The binder covers a surface on the Pru domain of Rpn1302, the proteasomal ubiquitin receptor ADRM1 homolog of Schizosaccharomyces pombe, where strands and adjoining loops mix acidic side chains with hydrophobic ones.

Target sequence: RGKYGLVSVKAGKLQRKPGTNILQADHRKGVIYMQMASDELLHFYWKERARVSREVEDDYIIFPEEAEFIKIDECTTGRVYALKFKSSSQIHFYWMQEYSDEKDKETASLINQLIADP

Starting antibody Fv: VH: QVQLVQSGAEVKKPGSSVKVSCKASGYTFTLQTISWVRQAPGQGLEWIGGILPNKGKTNYNAKFQGRVTITVDKSTTTAYMELSSLRSEDTAVYFCARQASGGLLNLLFVWGQGTTVTVSS VL: DIQMTQSPSSLSASVGDRVTITCKASQSIGTLLAWYQQKPGKAPKFLIYAASKLMSGVPDRFSGSGSGTDFTLTISSLQPEDFATYFCQQYLSLPITFGQGTKLEIK

Here is the predicted structure of the unmutated complex.
Amino acid sequence: RGKYGLVSVKAGKLQRKPGTNILQADHRKGVIYMQMASDELLHFYWKERARVSREVEDDYIIFPEEAEFIKIDECTTGRVYALKFKSSSQIHFYWMQEYSDEKDKETASLINQLIADP
Amino acid sequence: QVQLVQSGAEVKKPGSSVKVSCKASGYTFTLQTISWVRQAPGQGLEWIGGILPNKGKTNYNAKFQGRVTITVDKSTTTAYMELSSLRSEDTAVYFCARQASGGLLNLLFVWGQGTTVTVSS
Amino acid sequence: DIQMTQSPSSLSASVGDRVTITCKASQSIGTLLAWYQQKPGKAPKFLIYAASKLMSGVPDRFSGSGSGTDFTLTISSLQPEDFATYFCQQYLSLPITFGQGTKLEIK
Repeated sequence: RGKYGLVSVKAGKLQRKPGTNILQADHRKGVIYMQMASDELLHFYWKERARVSREVEDDYIIFPEEAEFIKIDECTTGRVYALKFKSSSQIHFYWMQEYSDEKDKETASLINQLIADP
Repeated sequence: QVQLVQSGAEVKKPGSSVKVSCKASGYTFTLQTISWVRQAPGQGLEWIGGILPNKGKTNYNAKFQGRVTITVDKSTTTAYMELSSLRSEDTAVYFCARQASGGLLNLLFVWGQGTTVTVSS
Repeated sequence: DIQMTQSPSSLSASVGDRVTITCKASQSIGTLLAWYQQKPGKAPKFLIYAASKLMSGVPDRFSGSGSGTDFTLTISSLQPEDFATYFCQQYLSLPITFGQGTKLEIK
């Protein structure tokens, strides 16, 4: 695969306001990427693209079949996806930032294929 | 390679305190909870508590609340567990363990080698 | 708190035997159960998550099953290196709790 891992896509984060169904965009330009790390597990990373440090801001360990990456159809004005864990209440929201949305579905499908069988 | 390397064996008197260290490497230390578990001789495993380093958020087993303090030093990627008012019943091997982030949140999948603490008069 | 009860506390078996160890939760945990192997003087080694899913590198002779409150670990053809103590762990909620352990002795 490429130098940065098994998949890489430009994406920003959204935060759910506590006690509401409102999602607020984090306006930073970011990237999702996934790698098999030295612990031999699949990791889902997020980092800001402009940050000079290589340190990631988010690092989620994805055990096979324990998460899914799903489009949030209720957000019809945005390209919003969620990383949803099956064994906890954790859910993390992202908005796609690639110039064109043409590959959004293909990218989500690849993410889910990696989660199922890395 | 992910590693958790713990400090050496301790012999302590009743009423004193012990502080065990756990040096982490090979992963994003600030983003994954480290837990502490003990095993008394001939006994099972007992969870003591854990800490998420980036926020300093701790959770303690109620059994140890008031006697245990779990801390981190982010600059050295080291976690510490301090247990005070030691009793002979606290004699055990103390392990640090890395919790999985994400979906298997409370699962302990990487363990340190253990630190033997002996409490005797 | 969710209490985990393992049985038997110990057992002896011969190389090639099929061995079954059980773990019972005091309330439903769905499939949020892990199994560990611990050899004397060593830290536990993680074997199985989600009740039945093997970690990479764990031999196929190990299998897990169950949901809700009743779970089993099975070793289909016991090998000399399987001499160890086995623990279950629930990971549904805090506090993290473990079974008391099953010591497997190979004769």

Every structure and change in binding described here is computed, not measured. Numbering is sequential along each chain. Binder residues carry VH or VL, and residues without a prefix belong to the target.

At the start, CDR-H1 lies along the acidic strand from E57 to D59. CDR-H3 covers L41, I61 and F63, with VH R98 forming a salt bridge to D39, while VL meets the loop around F63.

For the variant with Q to H at VH position 32, predicted binding is about the same. The CDR-H1 glutamine hydrogen-bonds to D59 and rests against I61. Histidine does both and adds packing against D59, but VH T28 loses its hold on that aspartate, so gains and losses may cancel. The starting design remains the incumbent, the best so far.

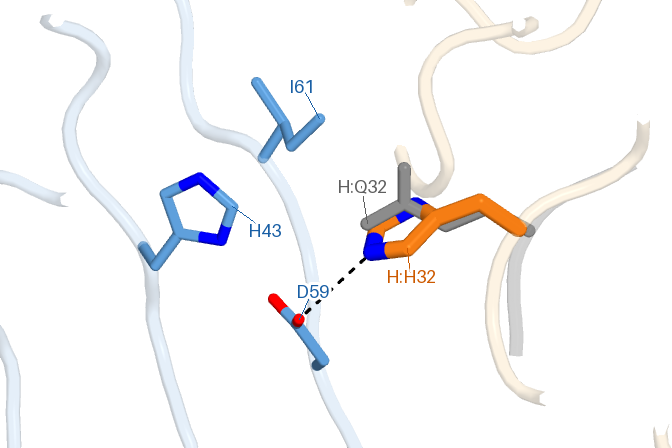
Q to H at VH position 32 beside H43, D59 and I61, with the old side chain gray, the new one orange and target residues blue. These views use one predicted model apiece and draw its polar contacts as dashes; the description keeps to bonds found in a majority of the models.

The predicted outcome of S to Q at VH position 101 is no real change in binding. This CDR-H3 serine hydrogen-bonds to the backbone of D59 and I61. Glutamine instead lies against Y60, with a main-chain hydrogen bond to I61, apparently an even trade. The substitution is not kept.

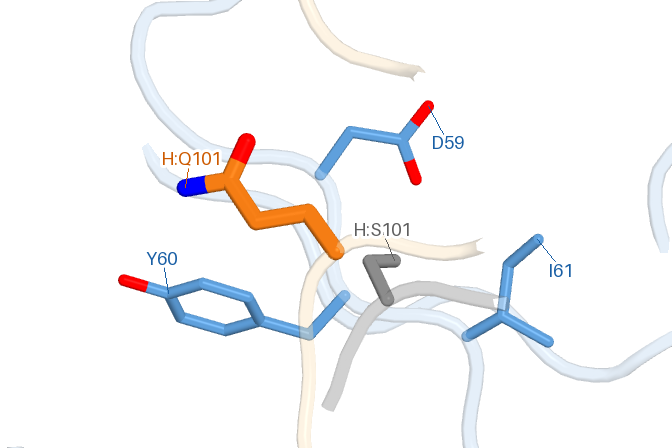
S to Q at VH position 101, with target D59, Y60 and I61.

The variant with L to Q at VH position 105 shows better predicted binding. Either side chain only grazes Q90, so the contacts do not explain the gain. A polar amide may simply suit a CDR-H3 site that the target does little to bury. This variant becomes the incumbent.

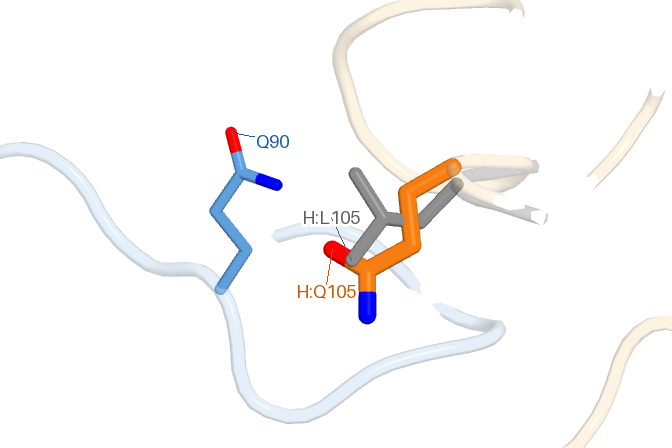
L to Q at VH position 105, with target Q90.

With L to A at VL position 32, predicted affinity falls. The CDR-L1 leucine sits against S87, whereas alanine makes no lasting contact. VL F46 also leaves F63, and VL Y49 loses its hydrogen bond to the P64 backbone, suggesting that the shorter side chain loosens VL more widely. Leucine stays.

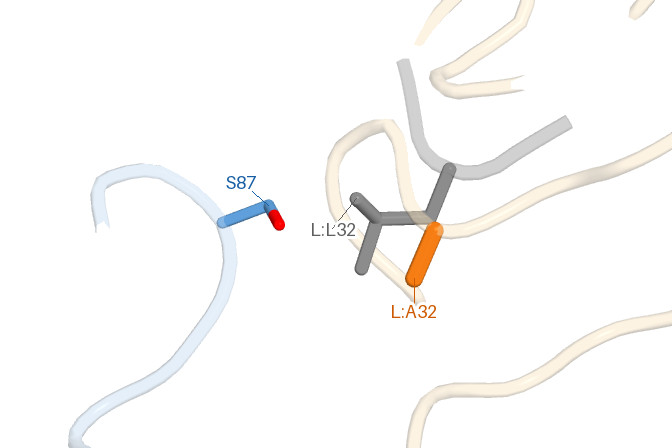
L to A at VL position 32, with target S87.

For L to F at VH position 104, the prediction is reduced binding. The ring keeps this CDR-H3 leucine's contacts with F63 and E66 and also reaches S87. However, VL L32 loses S87, VH A100 loses F63, and VH S101 loses its side-chain bond to I61. In these surroundings the ring may unsettle its neighbours, and the incumbent stands.

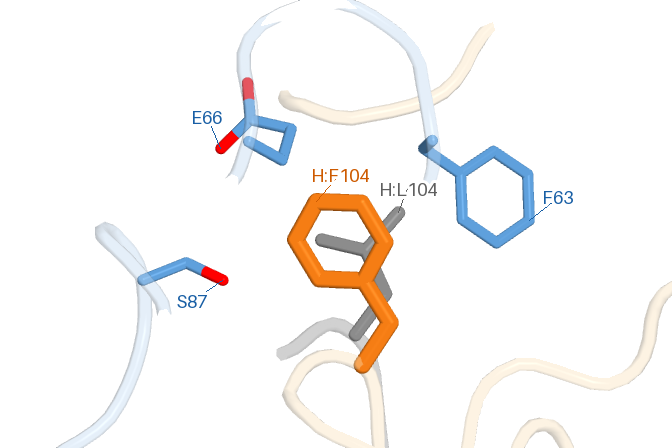
L to F at VH position 104, with target F63, E66 and S87.

F to W at VH position 109 is expected to impair binding. Phenylalanine, late in CDR-H3, covers the hydrophobic L41 and I61. Tryptophan keeps L41 but exchanges I61 for F63 and the charged D39, plausibly a poorer setting for a large ring. It is not carried forward.

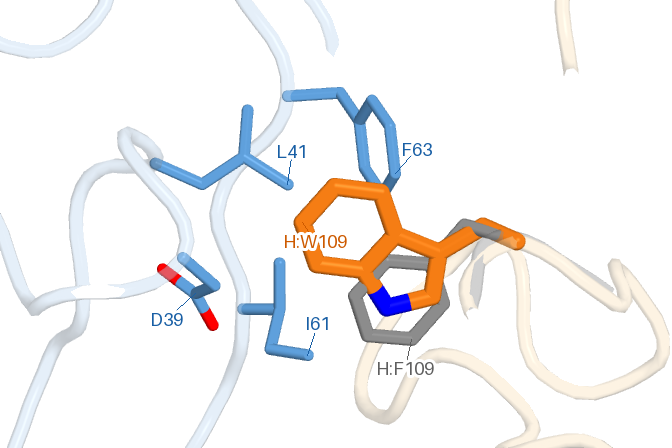
F to W at VH position 109, with target D39, L41, I61 and F63.

For the variant combining L to F at VH position 104 with F to L at VH position 109, the interface is predicted to bind better. VH F104 again touches F63, E66 and S87, while VH L109 only brushes L41, I61 and F63. Since the first substitution is unfavorable alone, the smaller leucine may give CDR-H3 room to seat the ring. It may also help independently, as it is not tried alone. Both join the incumbent.

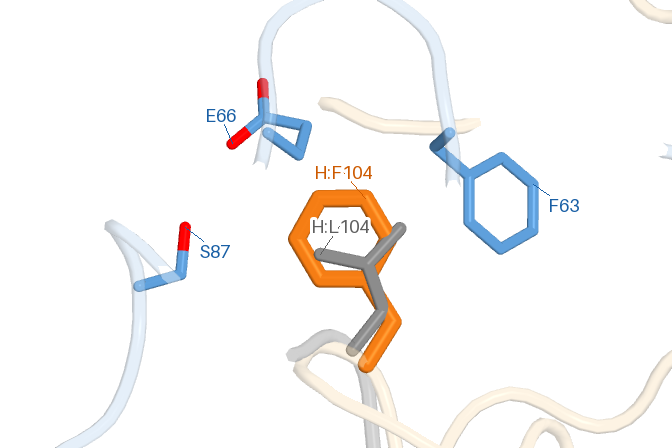
L to F at VH position 104 in the paired variant, with target F63, E66 and S87.

The outcome of Q to H at VH position 32, on this incumbent, is a slight gain in predicted binding. Here glutamine offers only its hydrogen bond to D59. Histidine preserves that bond and lays its ring against D59 and I61, although VH T28 loses some contact with D59. The I61 contact is now an addition, which may be why a previously neutral substitution helps. Histidine is kept.

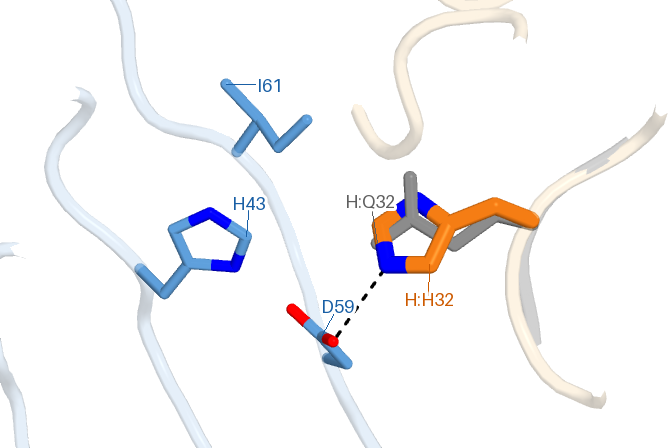
Q to H at VH position 32, with target H43, D59 and I61.

The variant with L to Y at VH position 31 shows far poorer predicted binding. The CDR-H1 leucine lies along V56, E57, D58 and D59. Tyrosine hydrogen-bonds to D58 and the E57 backbone but gives up V56 and D59. A close fit along this stretch seems to matter more than added polar bonds, and leucine remains.

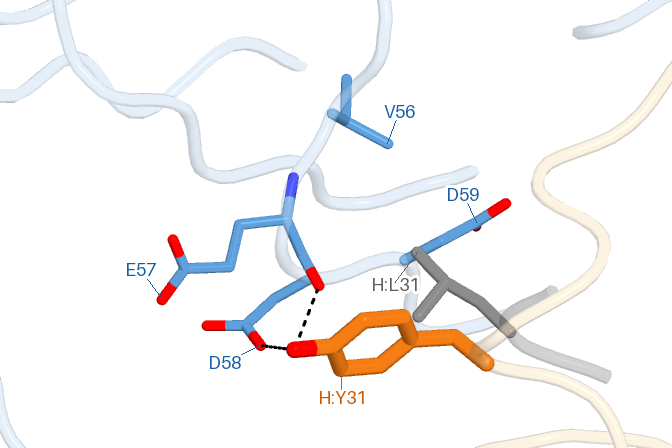
L to Y at VH position 31, with target V56, E57, D58 and D59.

With Y to L at VL position 49, predicted affinity falls sharply. Both residues contact F63 from this framework site, but a branched side chain may be a poor substitute for packing between aromatic rings. VH T28 and VH L31 also lose contacts with D59, hinting at a shift across the interface. Tyrosine is retained.

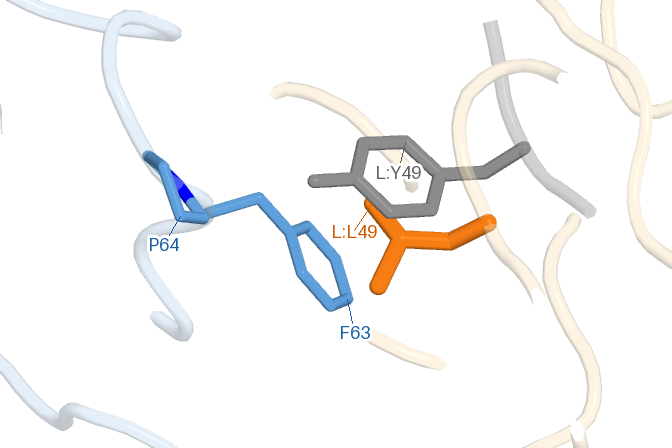
Y to L at VL position 49, with target F63 and P64.

For S to Q at position 101, F to T at position 104 and L to V at position 107, all in VH, the prediction is reduced binding. VH Q101 keeps the main-chain bond to I61 but lacks serine's side-chain bonds. VH T104 holds F63 without reaching E66 or S87, and VH V107 loses leucine's contact with F63. Thinner CDR-H3 packing is a plausible cause, though no substitution is isolated. None is kept.

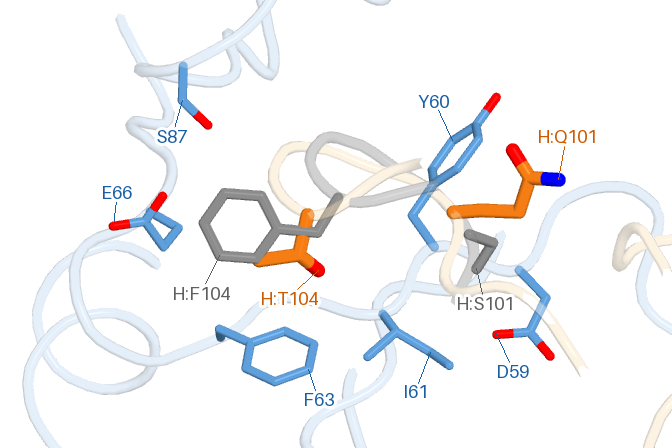
S to Q at VH position 101 and F to T at VH position 104, with target D59, Y60, I61, F63, E66 and S87.

Together, T to Y at VH position 28, F to Y at VH position 104 and K to V at VL position 53 are expected to improve binding slightly. In CDR-H1, VH Y28 keeps V56 and trades threonine's hydrogen bond to D59 for packing against Y45. VH Y104 retains F63 and E66 but leaves S87. In CDR-L2, valine removes lysine's salt bridge to E66, which now accepts a backbone hydrogen bond from VH G103. Elsewhere, VL S56 gains a bond to E40. The new contacts may just outweigh those lost, but the credit belongs to the set, which enters the incumbent.

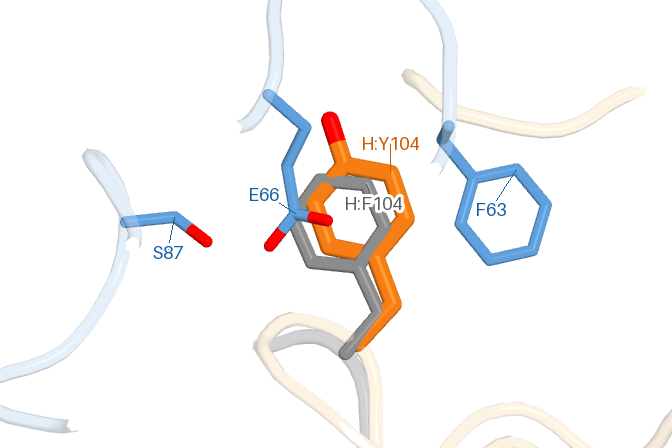
F to Y at VH position 104, with target F63, E66 and S87.

For the variant with G to Y at VH position 102, the modelled interface binds far worse. Glycine's backbone hydrogen bond to Q90 gives way to a ring against Y60. VH S101 loses its side-chain bonds to D59 and I61, and VH G103 its bond to E66. Glycine probably permits a CDR-H3 shape that a bulky residue disrupts, and it stays.

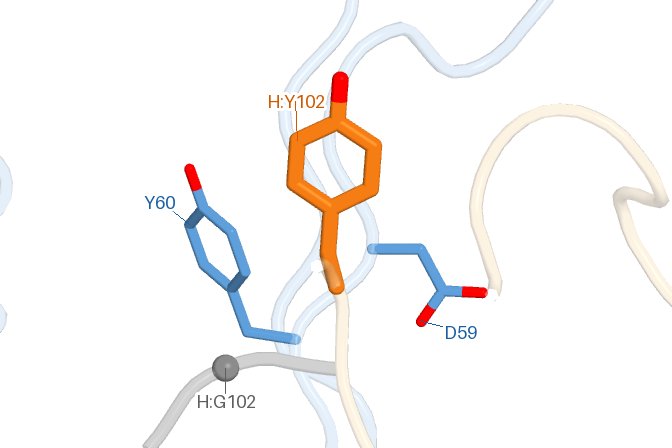
G to Y at VH position 102, with the old binder laid onto the new pose beside target D59 and Y60.

The outcome of Y to T at VH position 28 with S to R at VH position 101 is a large loss of predicted binding. Threonine gives up Y45 and scarcely reaches V56. Arginine leans on Y60 and keeps the main-chain bond to I61, but loses serine's side-chain bonds, while VH L31 and VH H32 also shed contacts. Glutamine makes a similar trade without penalty in the starting design, so the missing serine bonds are unlikely to be the whole explanation. The incumbent is unchanged.

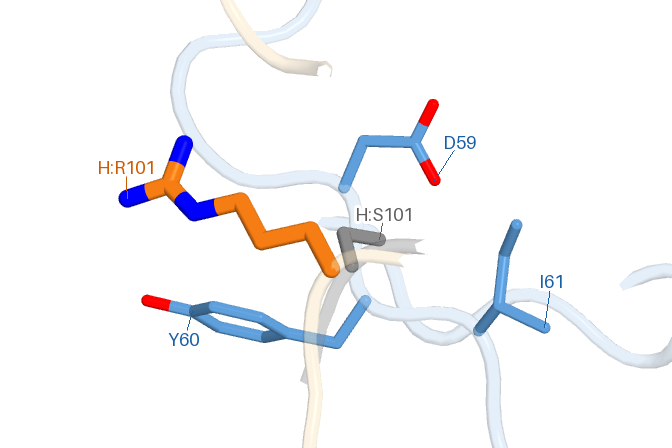
S to R at VH position 101, with target D59, Y60 and I61.

The variant with S to Y at VH position 101, G to F at VH position 102 and Y to L at VL position 49 shows much poorer predicted binding. VH Y101 abandons the bonds to D59 and I61 and only skims Q90. VH F102 replaces glycine's bond to Q90 with packing against Y60, Q90 and H92, and VL L49 touches F63 and E66 instead of F63 and P64. The latter two positions are already sensitive to single substitutions, so several causes are possible. The variant is set aside.

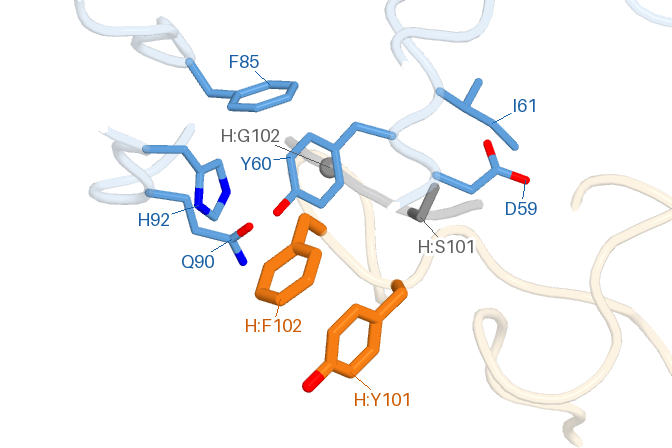
G to F at VH position 102 and S to Y at VH position 101, with target D59, Y60, I61, F85, Q90 and H92.

With Y to E at VL position 49, predicted affinity drops steeply. Tyrosine rests on F63 and P64, but the variant cannot be placed reliably on the target, so its contacts are unknown. Replacing a ring with a negative charge beside a hydrophobic patch and the acidic E65 and E66 is a likely cause. The substitution is dropped.

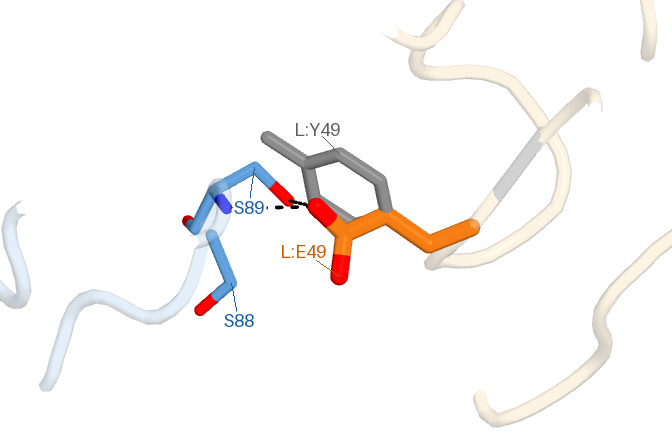
Y to E at VL position 49, with the old binder laid onto the new pose beside target S88 and S89.

The best design overall carries VH Y28, VH H32, VH Y104, VH Q105, VH L109 and VL V53. It is predicted to bind far better than the start, and its interface is modelled with confidence.

Final sequence: VH: QVQLVQSGAEVKKPGSSVKVSCKASGYYFTLHTISWVRQAPGQGLEWIGGILPNKGKTNYNAKFQGRVTITVDKSTTTAYMELSSLRSEDTAVYFCARQASGGYQNLLLVWGQGTTVTVSS VL: DIQMTQSPSSLSASVGDRVTITCKASQSIGTLLAWYQQKPGKAPKFLIYAASVLMSGVPDRFSGSGSGTDFTLTISSLQPEDFATYFCQQYLSLPITFGQGTKLEIK

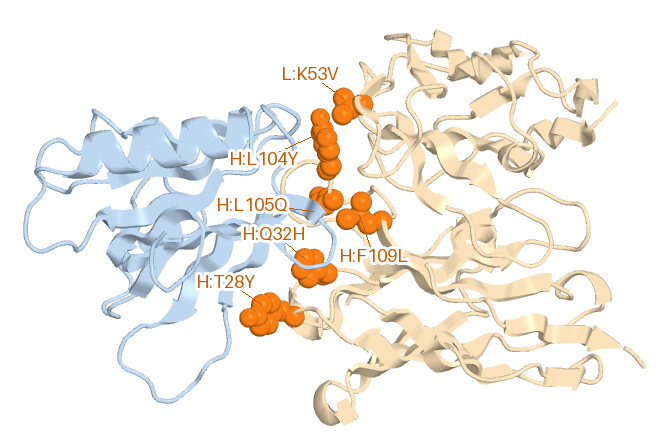
The whole final complex, with the target pale blue, the binder pale orange and side chains that differ from the start as orange spheres.

The predictions favor a binder that surrounds F63 with nonpolar surface, supplied here by VH A100, VH Y104, VH L107 and the ring of VL Y49. Along V56 to I61, they favor the aliphatic VH L31 and, slightly, VH H32, which both packs and hydrogen-bonds. The small VH S101 and the flexible VH G102 suit hydrogen bonding to that strand and to Q90 respectively, although glutamine can replace the serine in the starting design. VH R98 pairs with D39 in both the starting and final designs but is never varied.

Glutamine is preferred to leucine at VH position 105. An aromatic residue at VH position 104 is supported only alongside VH L109, and VH Y28, VH Y104 and VL V53 only as a group. The predictions argue against leucine or glutamate at VL position 49, alanine at VL position 32, tyrosine at VH positions 31 and 102, and tryptophan at VH position 109. On this surface, they favor added bulk only where the neighbouring residues can accommodate it.